# Fitting a nanobody to an archaeal ArnR1-like winged helix-turn-helix domain

This site on an archaeal ArnR1-like winged helix-turn-helix domain-containing protein mixes two kinds of chemistry. Its helices and loops display leucine, isoleucine and valine close to acidic side chains. A binder has to cover the nonpolar surface without stranding those carboxylates away from water or a polar partner.

Target sequence: MSEPSFSVDASVLIGEGGVKLLIALRMGATTIEEVARLSGLNERVARAKFNTLQELGLVKEKEGRITLSSKGKTILEEVILECLRT

Starting nanobody: QVQLQESGGGLVQAGGSLRLSCAASGRTIEYYNVGWFRQAPGKEREFVAAISALTDRTYDADSVKGRFAISRDNAKNTVYLQMNSLKPEDTAVYYCAAVLFFDNPVREEKYRYWGQGTQVTVSS

In silico complex, binder last:
């Protein structure tokens, strides 16, 4: 039995590290350095994941500060609700 | 909690068409990847098609490519599978499933919410 072959969707590239990045922003982190430290990512990977999340409209950067967008806040709420499900 | 209900299955002649619906309730499906899987008697469940959250990118198994089309209507909280040119080997129970946007839309083991299934029978 063979698996289908598919090109990578941008959302898949986010992974758990990207979710942790969103959580760090929710907790008040405002720089890539802070987000990387809190997410356990090196800064280059954190920047790459941030750029993908920005492309998807989930985060934003203004005057050197990074934050969740309105859409990012909403989707993170769904993720948190999933973590509380049992 | 996301509840999923499939509908639209039935008996159809080979070469015919059916449209399956996957109606979601409990939460908006907008931020979920939705996939269709099928299981024929005596076989393992297999991937059929999926649509990604956010990007609306679609994925089709090789066995159905060109014949099946998946679509999403977030306003109705529903995902559709249009099945054309049906063959007897398409006979199976079809399940819709959902998982949050950041998980792989083609990997069955990633899906957390599953419908009960709808029977599709294609006669020759």
């Amino acid at each position: 039995m063979s698996e289908p072959s598919f090109s990578v969707d941008a959302s898949v590239l986010i992974g758990e590290g990207g979710v942790k990045l969103l959580i760090a922003l929710r907790m008040g982190a405002t720089t890539i350095e802070e987000v990387a430290r809190l997410s356990g990512l090196n800064e280059r990977v954190a920047r790459a994941k941030f750029n993908t999340l920005q492309e998807l409209g989930l985060v934003k950067e203004k005057e050197g500060r990074i934050t969740l967008s309105s859409k990012g806040k909403t989707i993170l709420e769904e993720v948190i609700l999933e973590c509380l499900r049992t | 909690q996301v509840q999923l209900q499939e509908s639209g299955g039935g008996l159809v002649q080979a070469g015919g068409s059916l449209r399956l619906s996957c109606a979601a309730s409990g939460r908006t499906i907008e931020y979920y990847n939705v996939g269709w899987f099928r299981q024929a008697p005596g076989k393992e469940r297999e991937f059929v098609a999926a649509i990604s959250a956010l990007t609306d990118r679609t994925y089709d198994a090789d066995s159905v490519k060109g014949r099946f089309a998946i679509s999403r209507d977030n306003a109705k909280n529903t995902v559709y599978l249009q099945m054309n040119s049906l063959k007897p080997e398409d006979t199976a129970v079809y399940y819709c499933a959902a998982v949050l946007f950041f998980d792989n839309p083609v990997r069955e083991e990633k899906y957390r919410y599953w419908g009960q299934g709808t029977q599709v029978t294609v006669s020759s």

Numbering runs sequentially along each chain, not by an antibody scheme. All structures and binding outcomes here come from computation, and none is measured.

At the start, the nanobody's CDR1 meets target E78 and E82, CDR2 reaches the loop around target S7 and D9, and CDR3 lies across the hydrophobic helical surface. Each candidate is compared with the parent, the best design so far.

## Y59->D

This CDR2 swap is predicted to impair binding. The parent's tyrosine rests against target F6, whereas the aspartate candidate cannot be placed reliably. A short carboxylate is probably a poor substitute for a ring beside phenylalanine, so Y59 stays.

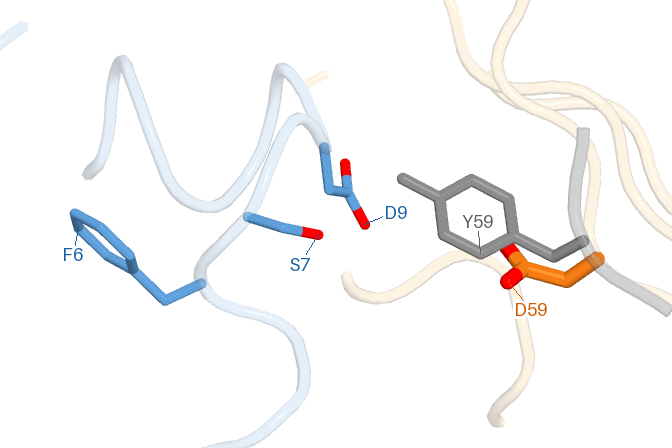
Y59->D beside target F6, S7 and D9, with the old side chain gray, the new one orange and target residues blue. In every panel, a dashed line is a polar contact in that particular model; the text follows the consensus of the predictions, so the two can differ.

## L54->E

Glutamate at this CDR2 position is computed to be unfavorable. Leucine only grazes target L58, K71 and I75, yet replacing it leaves the binding mode uncertain. The mostly nonpolar surroundings may penalize a charge, despite the nearby lysine.

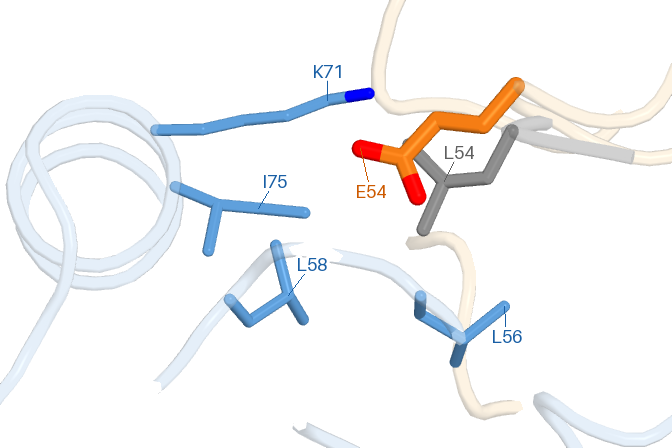
L54->E laid onto the parent's pose, with target L56, L58, K71 and I75.

## F102->R

The modelled interface deteriorates with arginine at this CDR3 position. Phenylalanine covers target V19 and V79, and no dependable pose emerges without it. Valines offer a guanidinium no hydrogen-bonding side chain, which likely explains the result.

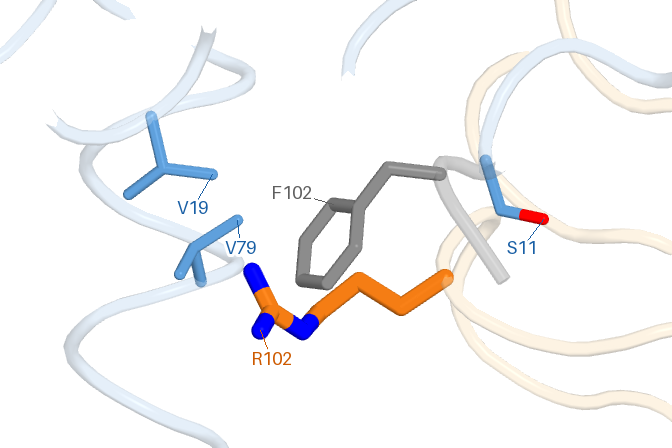
F102->R near target S11, V19 and V79.

## L54->W

Tryptophan brings a predicted loss. It keeps the position hydrophobic, but leucine's light touch on target L58, K71 and I75 gives way to an uncertain complex. Together with the glutamate result, this suggests that shape matters here as well as polarity.

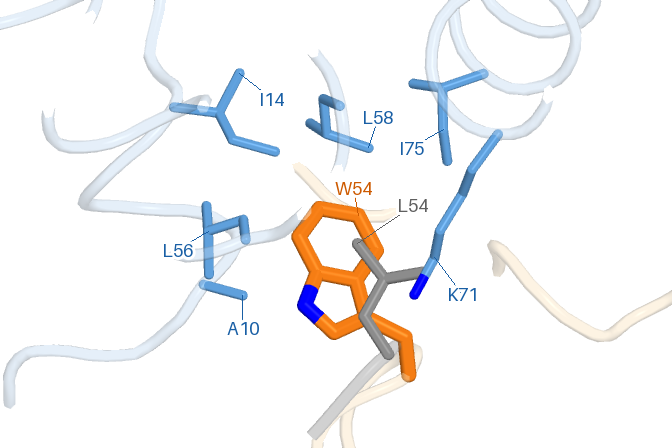
L54->W among target A10, I14, L56, L58, K71 and I75.

## N104->V

Valine in this CDR3 position is predicted to weaken binding. The asparagine just brushes target V12, and the candidate has no well-defined placement. So slight a contact does not explain the loss, though a beta-branched residue might distort the loop.

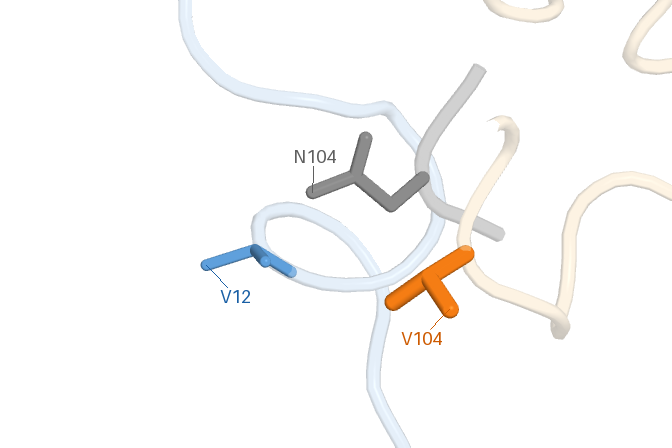
N104->V next to target V12.

## Y32->R

This CDR1 swap is predicted to improve binding. Tyrosine hydrogen-bonds to target E78 and E82, and arginine forms salt bridges with the same pair. These glutamates lie a helical turn apart, where a guanidinium can reach both while offsetting their charge. The candidate becomes the parent.

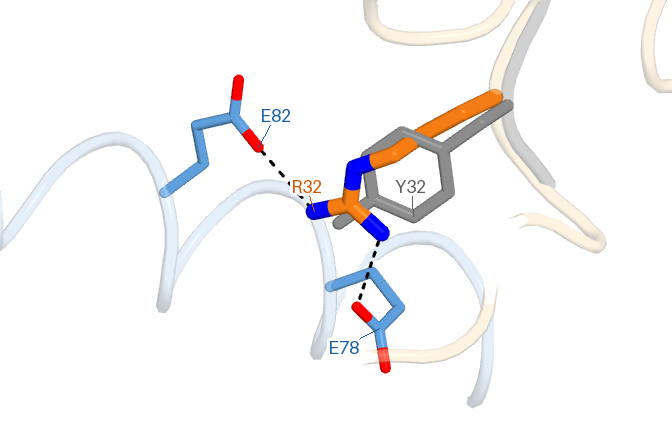
Y32->R facing target E78 and E82.

## R107->P

Proline at this CDR3 position is computed to be unfavorable. The arginine has no persistent target contact in this parent, so no lost interaction explains why the pose becomes doubtful. Proline may constrain the loop, and the swap also removes a positive charge near an acidic target.

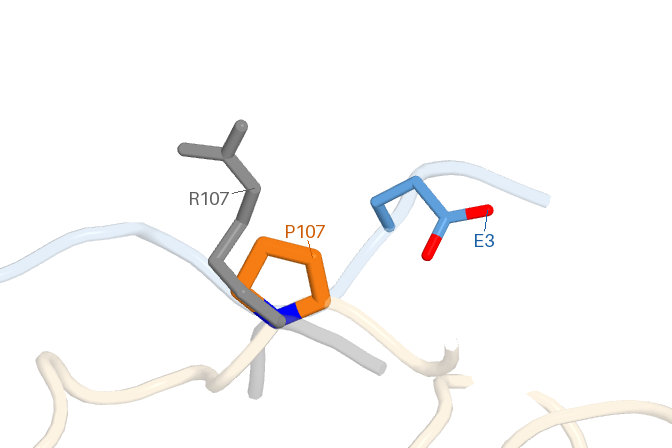
R107->P with target E3.

## T55->G

The modelled interface deteriorates when this CDR2 residue becomes glycine. Threonine lies against target D9 and hydrogen-bonds to it, while the glycine candidate finds no convincing pose. Losing the hydroxyl, loosening the backbone, or both could be responsible.

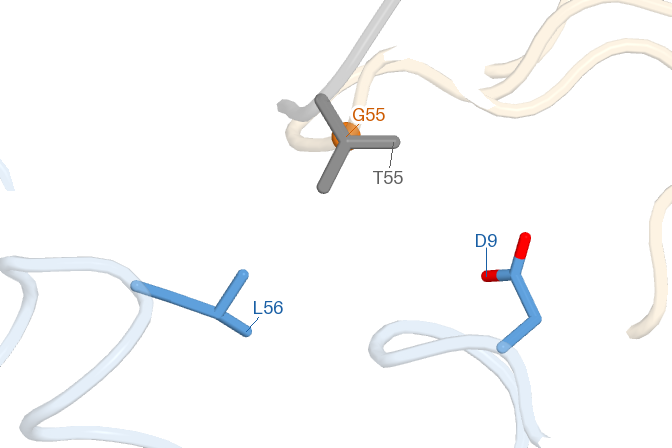
T55->G near target D9 and L56.

## F101->Y

Adding a hydroxyl to this CDR3 ring gives a predicted loss. Phenylalanine sits against target L58 and I75, but the tyrosine version cannot be positioned with confidence. The hydroxyl probably gives up water without finding a partner among these aliphatic side chains.

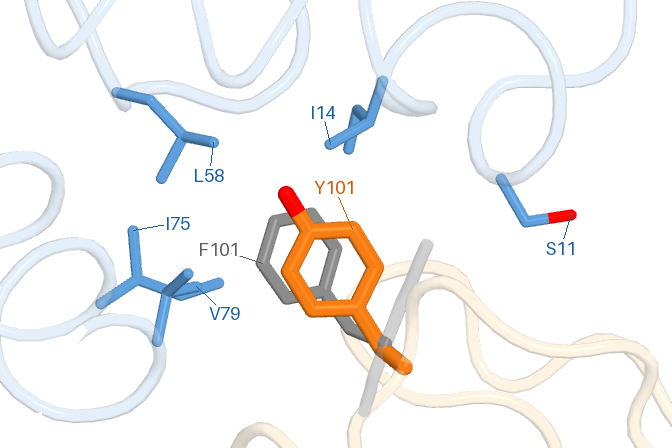
F101->Y among target S11, I14, L58, I75 and V79.

## D103->K

Reversing this CDR3 charge brings a large predicted gain. Aspartate makes only glancing contact with target V12, whereas lysine forms a salt bridge with target E16. The neighboring binder residue F102 now leans on E16 too. The swap plausibly turns repulsion from an acidic surface into attraction, and K103 joins R32 in the new parent.

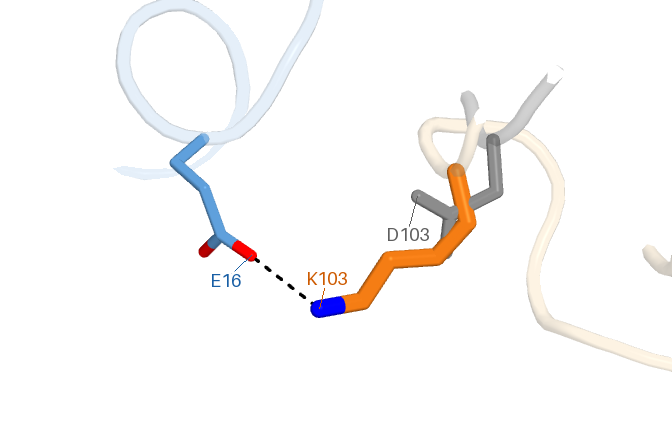
D103->K with target E16.

## R57->N

Predicted binding is essentially unchanged by this CDR2 swap. Arginine lies along target S7 and D9, hydrogen-bonding to the side chain and backbone of S7. Asparagine hydrogen-bonds to D9 instead. One polar arrangement seems as good as the other, and the parent is kept.

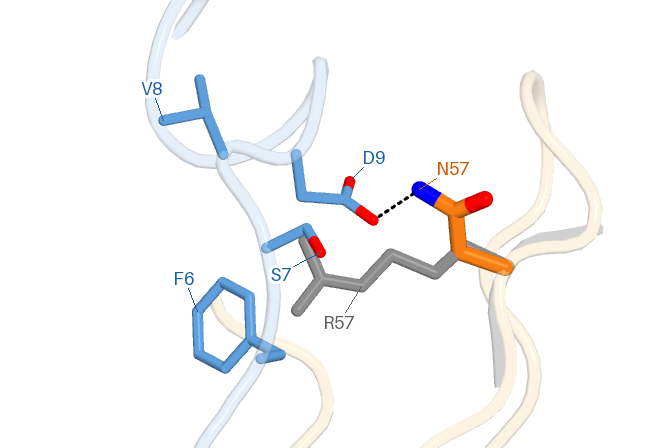
R57->N beside target F6, S7, V8 and D9.

## R112->S

Serine at this CDR3 position is computed to be neutral. Arginine's packing and salt bridge with target E82 are reduced to faint contact with E82 and R85. The bridge may be worth little because binder R32 already pairs with E82, or because target R85 puts a like charge nearby.

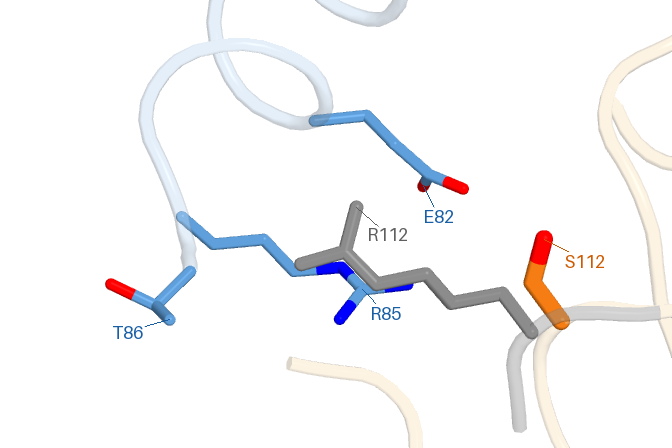
R112->S near target E82, R85 and T86.

## R112->T

With threonine, the modelled interface again neither improves nor deteriorates. A hydrogen bond to target E82 replaces the salt bridge, and binder N104 settles against target V12. The position appears not to need a charge, but with nothing gained the parent keeps R112.

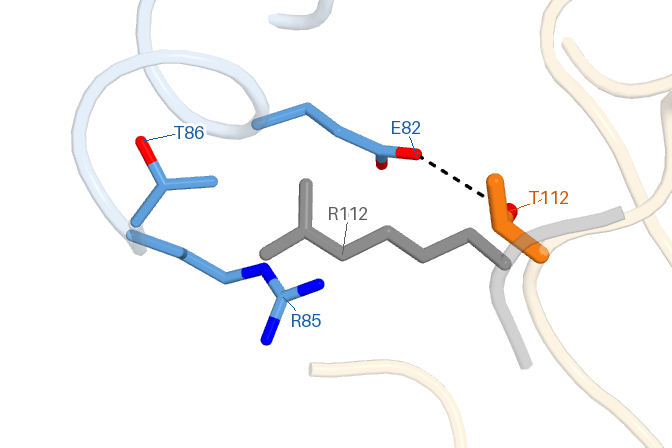
R112->T near target E82, R85 and T86.

## L100->Y and F102->L

Together, these CDR3 swaps are predicted to impair binding severely. In the parent, L100 lies on target V79 and E82, while F102 spans target G15, E16, V19 and V79. The candidate has no trustworthy pose. Tyrosine might crowd the helix, or leucine might cover too little surface, but neither swap is tested alone and the blame cannot be divided.

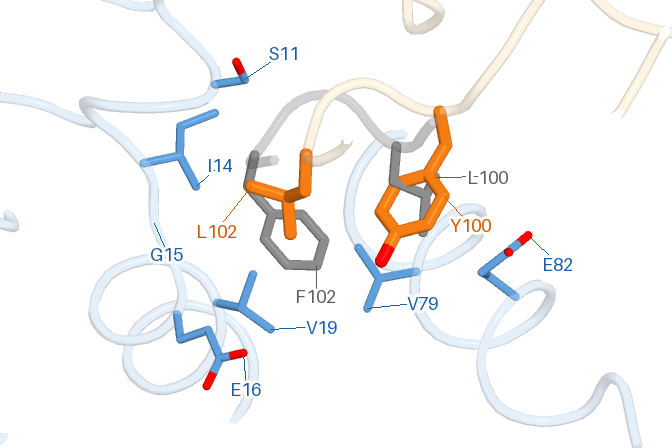
L100->Y and F102->L with target S11, I14, G15, E16, V19, V79 and E82.

## R57->N and F101->W

The modelled interface improves with this pair. F101 touches target I75 in the current parent. Tryptophan extends across target V19, L22, I75 and V79 and hydrogen-bonds to the backbone of I75, while N57 holds no lasting contact in place of arginine's hold on target S7 and D9. Elsewhere, binder L54 meets target A10, the K103 backbone hydrogen-bonds to target S11, and N104 rests on target V12.

Since R57->N alone is neutral on the same parent, tryptophan is the likely source of the gain. Its indole covers more nonpolar surface and finds a partner for its polar group, which tyrosine may have lacked. Both swaps carry forward.

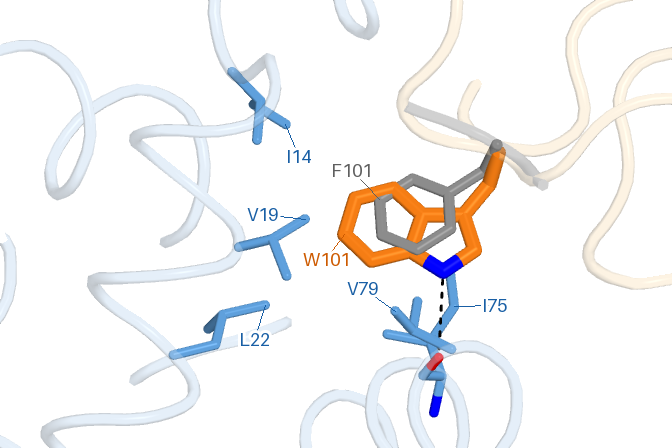
F101->W among target I14, V19, L22, I75 and V79.

## L100->M

Methionine leaves predicted binding about where it was. It keeps leucine's contacts with target V79 and E82 and also reaches E78. Either aliphatic side chain seems to fill this space adequately, so L100 remains.

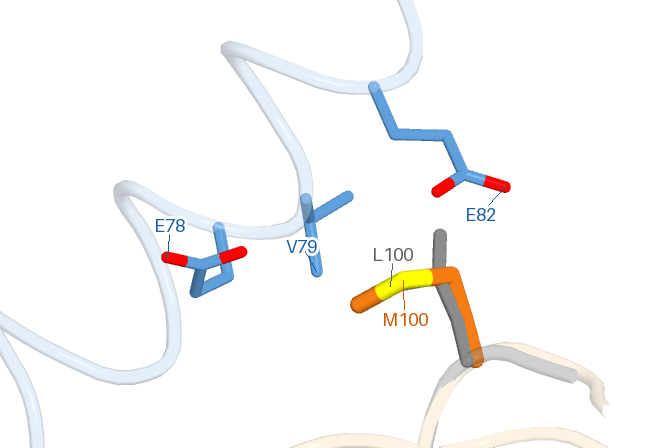
L100->M against target E78, V79 and E82.

## L54->G

Removing this side chain causes a large predicted loss. In this parent, leucine nestles against target A10 and L56, and with glycine the pose is no longer credible. Lost packing and added flexibility may both contribute. Given the glutamate and tryptophan results, a medium-sized nonpolar residue seems to fit best.

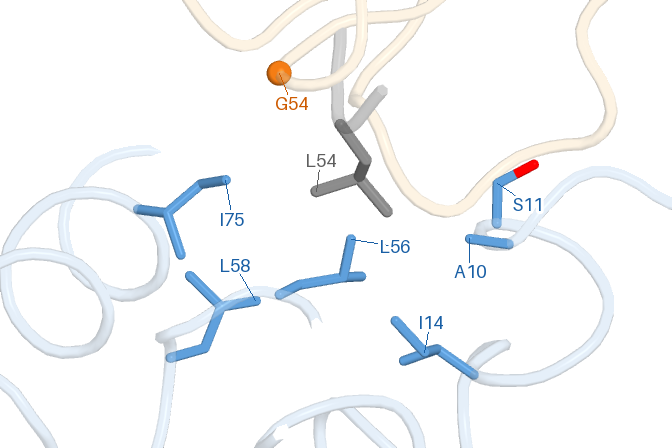
L54->G laid onto the parent's pose, with target A10, S11, I14, L56, L58 and I75.

## The resulting design

The best design carries Y32->R, R57->N, F101->W and D103->K. It is predicted to bind far better than the starting nanobody, and its interface is modelled with confidence.

Final nanobody: QVQLQESGGGLVQAGGSLRLSCAASGRTIEYRNVGWFRQAPGKEREFVAAISALTDNTYDADSVKGRFAISRDNAKNTVYLQMNSLKPEDTAVYYCAAVLWFKNPVREEKYRYWGQGTQVTVSS

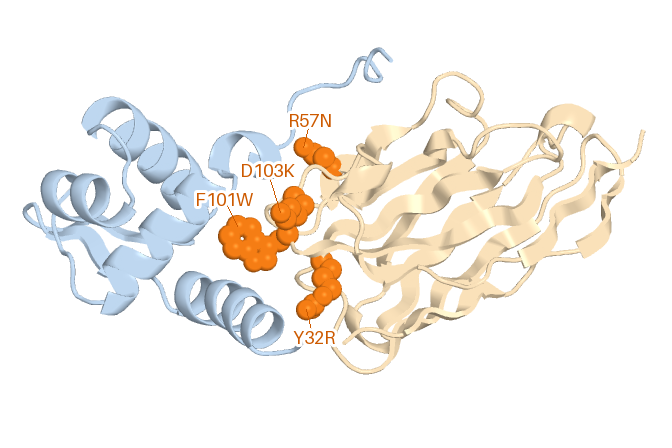
The final complex, with the target pale blue, the binder pale orange and side chains that differ from the start as orange spheres.

## What this target wants

The predictions favor a hydrophobic center flanked by positive charges. In the center, binder W101 and F102 spread large rings over target V19 and V79, with W101 also reaching L22 and I75. Leucine or methionine suits binder position 100. On the flanks, R32 pairs with target E78 and E82, and K103 with target E16, the swap with the largest predicted gain.

CDR2 favors what it already has: leucine at 54 against target A10 and L56, threonine at 55 near target D9, and tyrosine at 59 on target F6. Binder positions 57 and 112 tolerate the smaller polar residues tried, so not every salt bridge or hydrogen bond appears necessary.

The predictions argue against charges on the nonpolar contacts at binder positions 54, 59 and 102, tyrosine at 101, an acid at 103, and tryptophan at 54. They also disfavor glycine at 54 or 55, valine at 104 and proline at 107, where even residues with little target contact may be holding the loops in shape.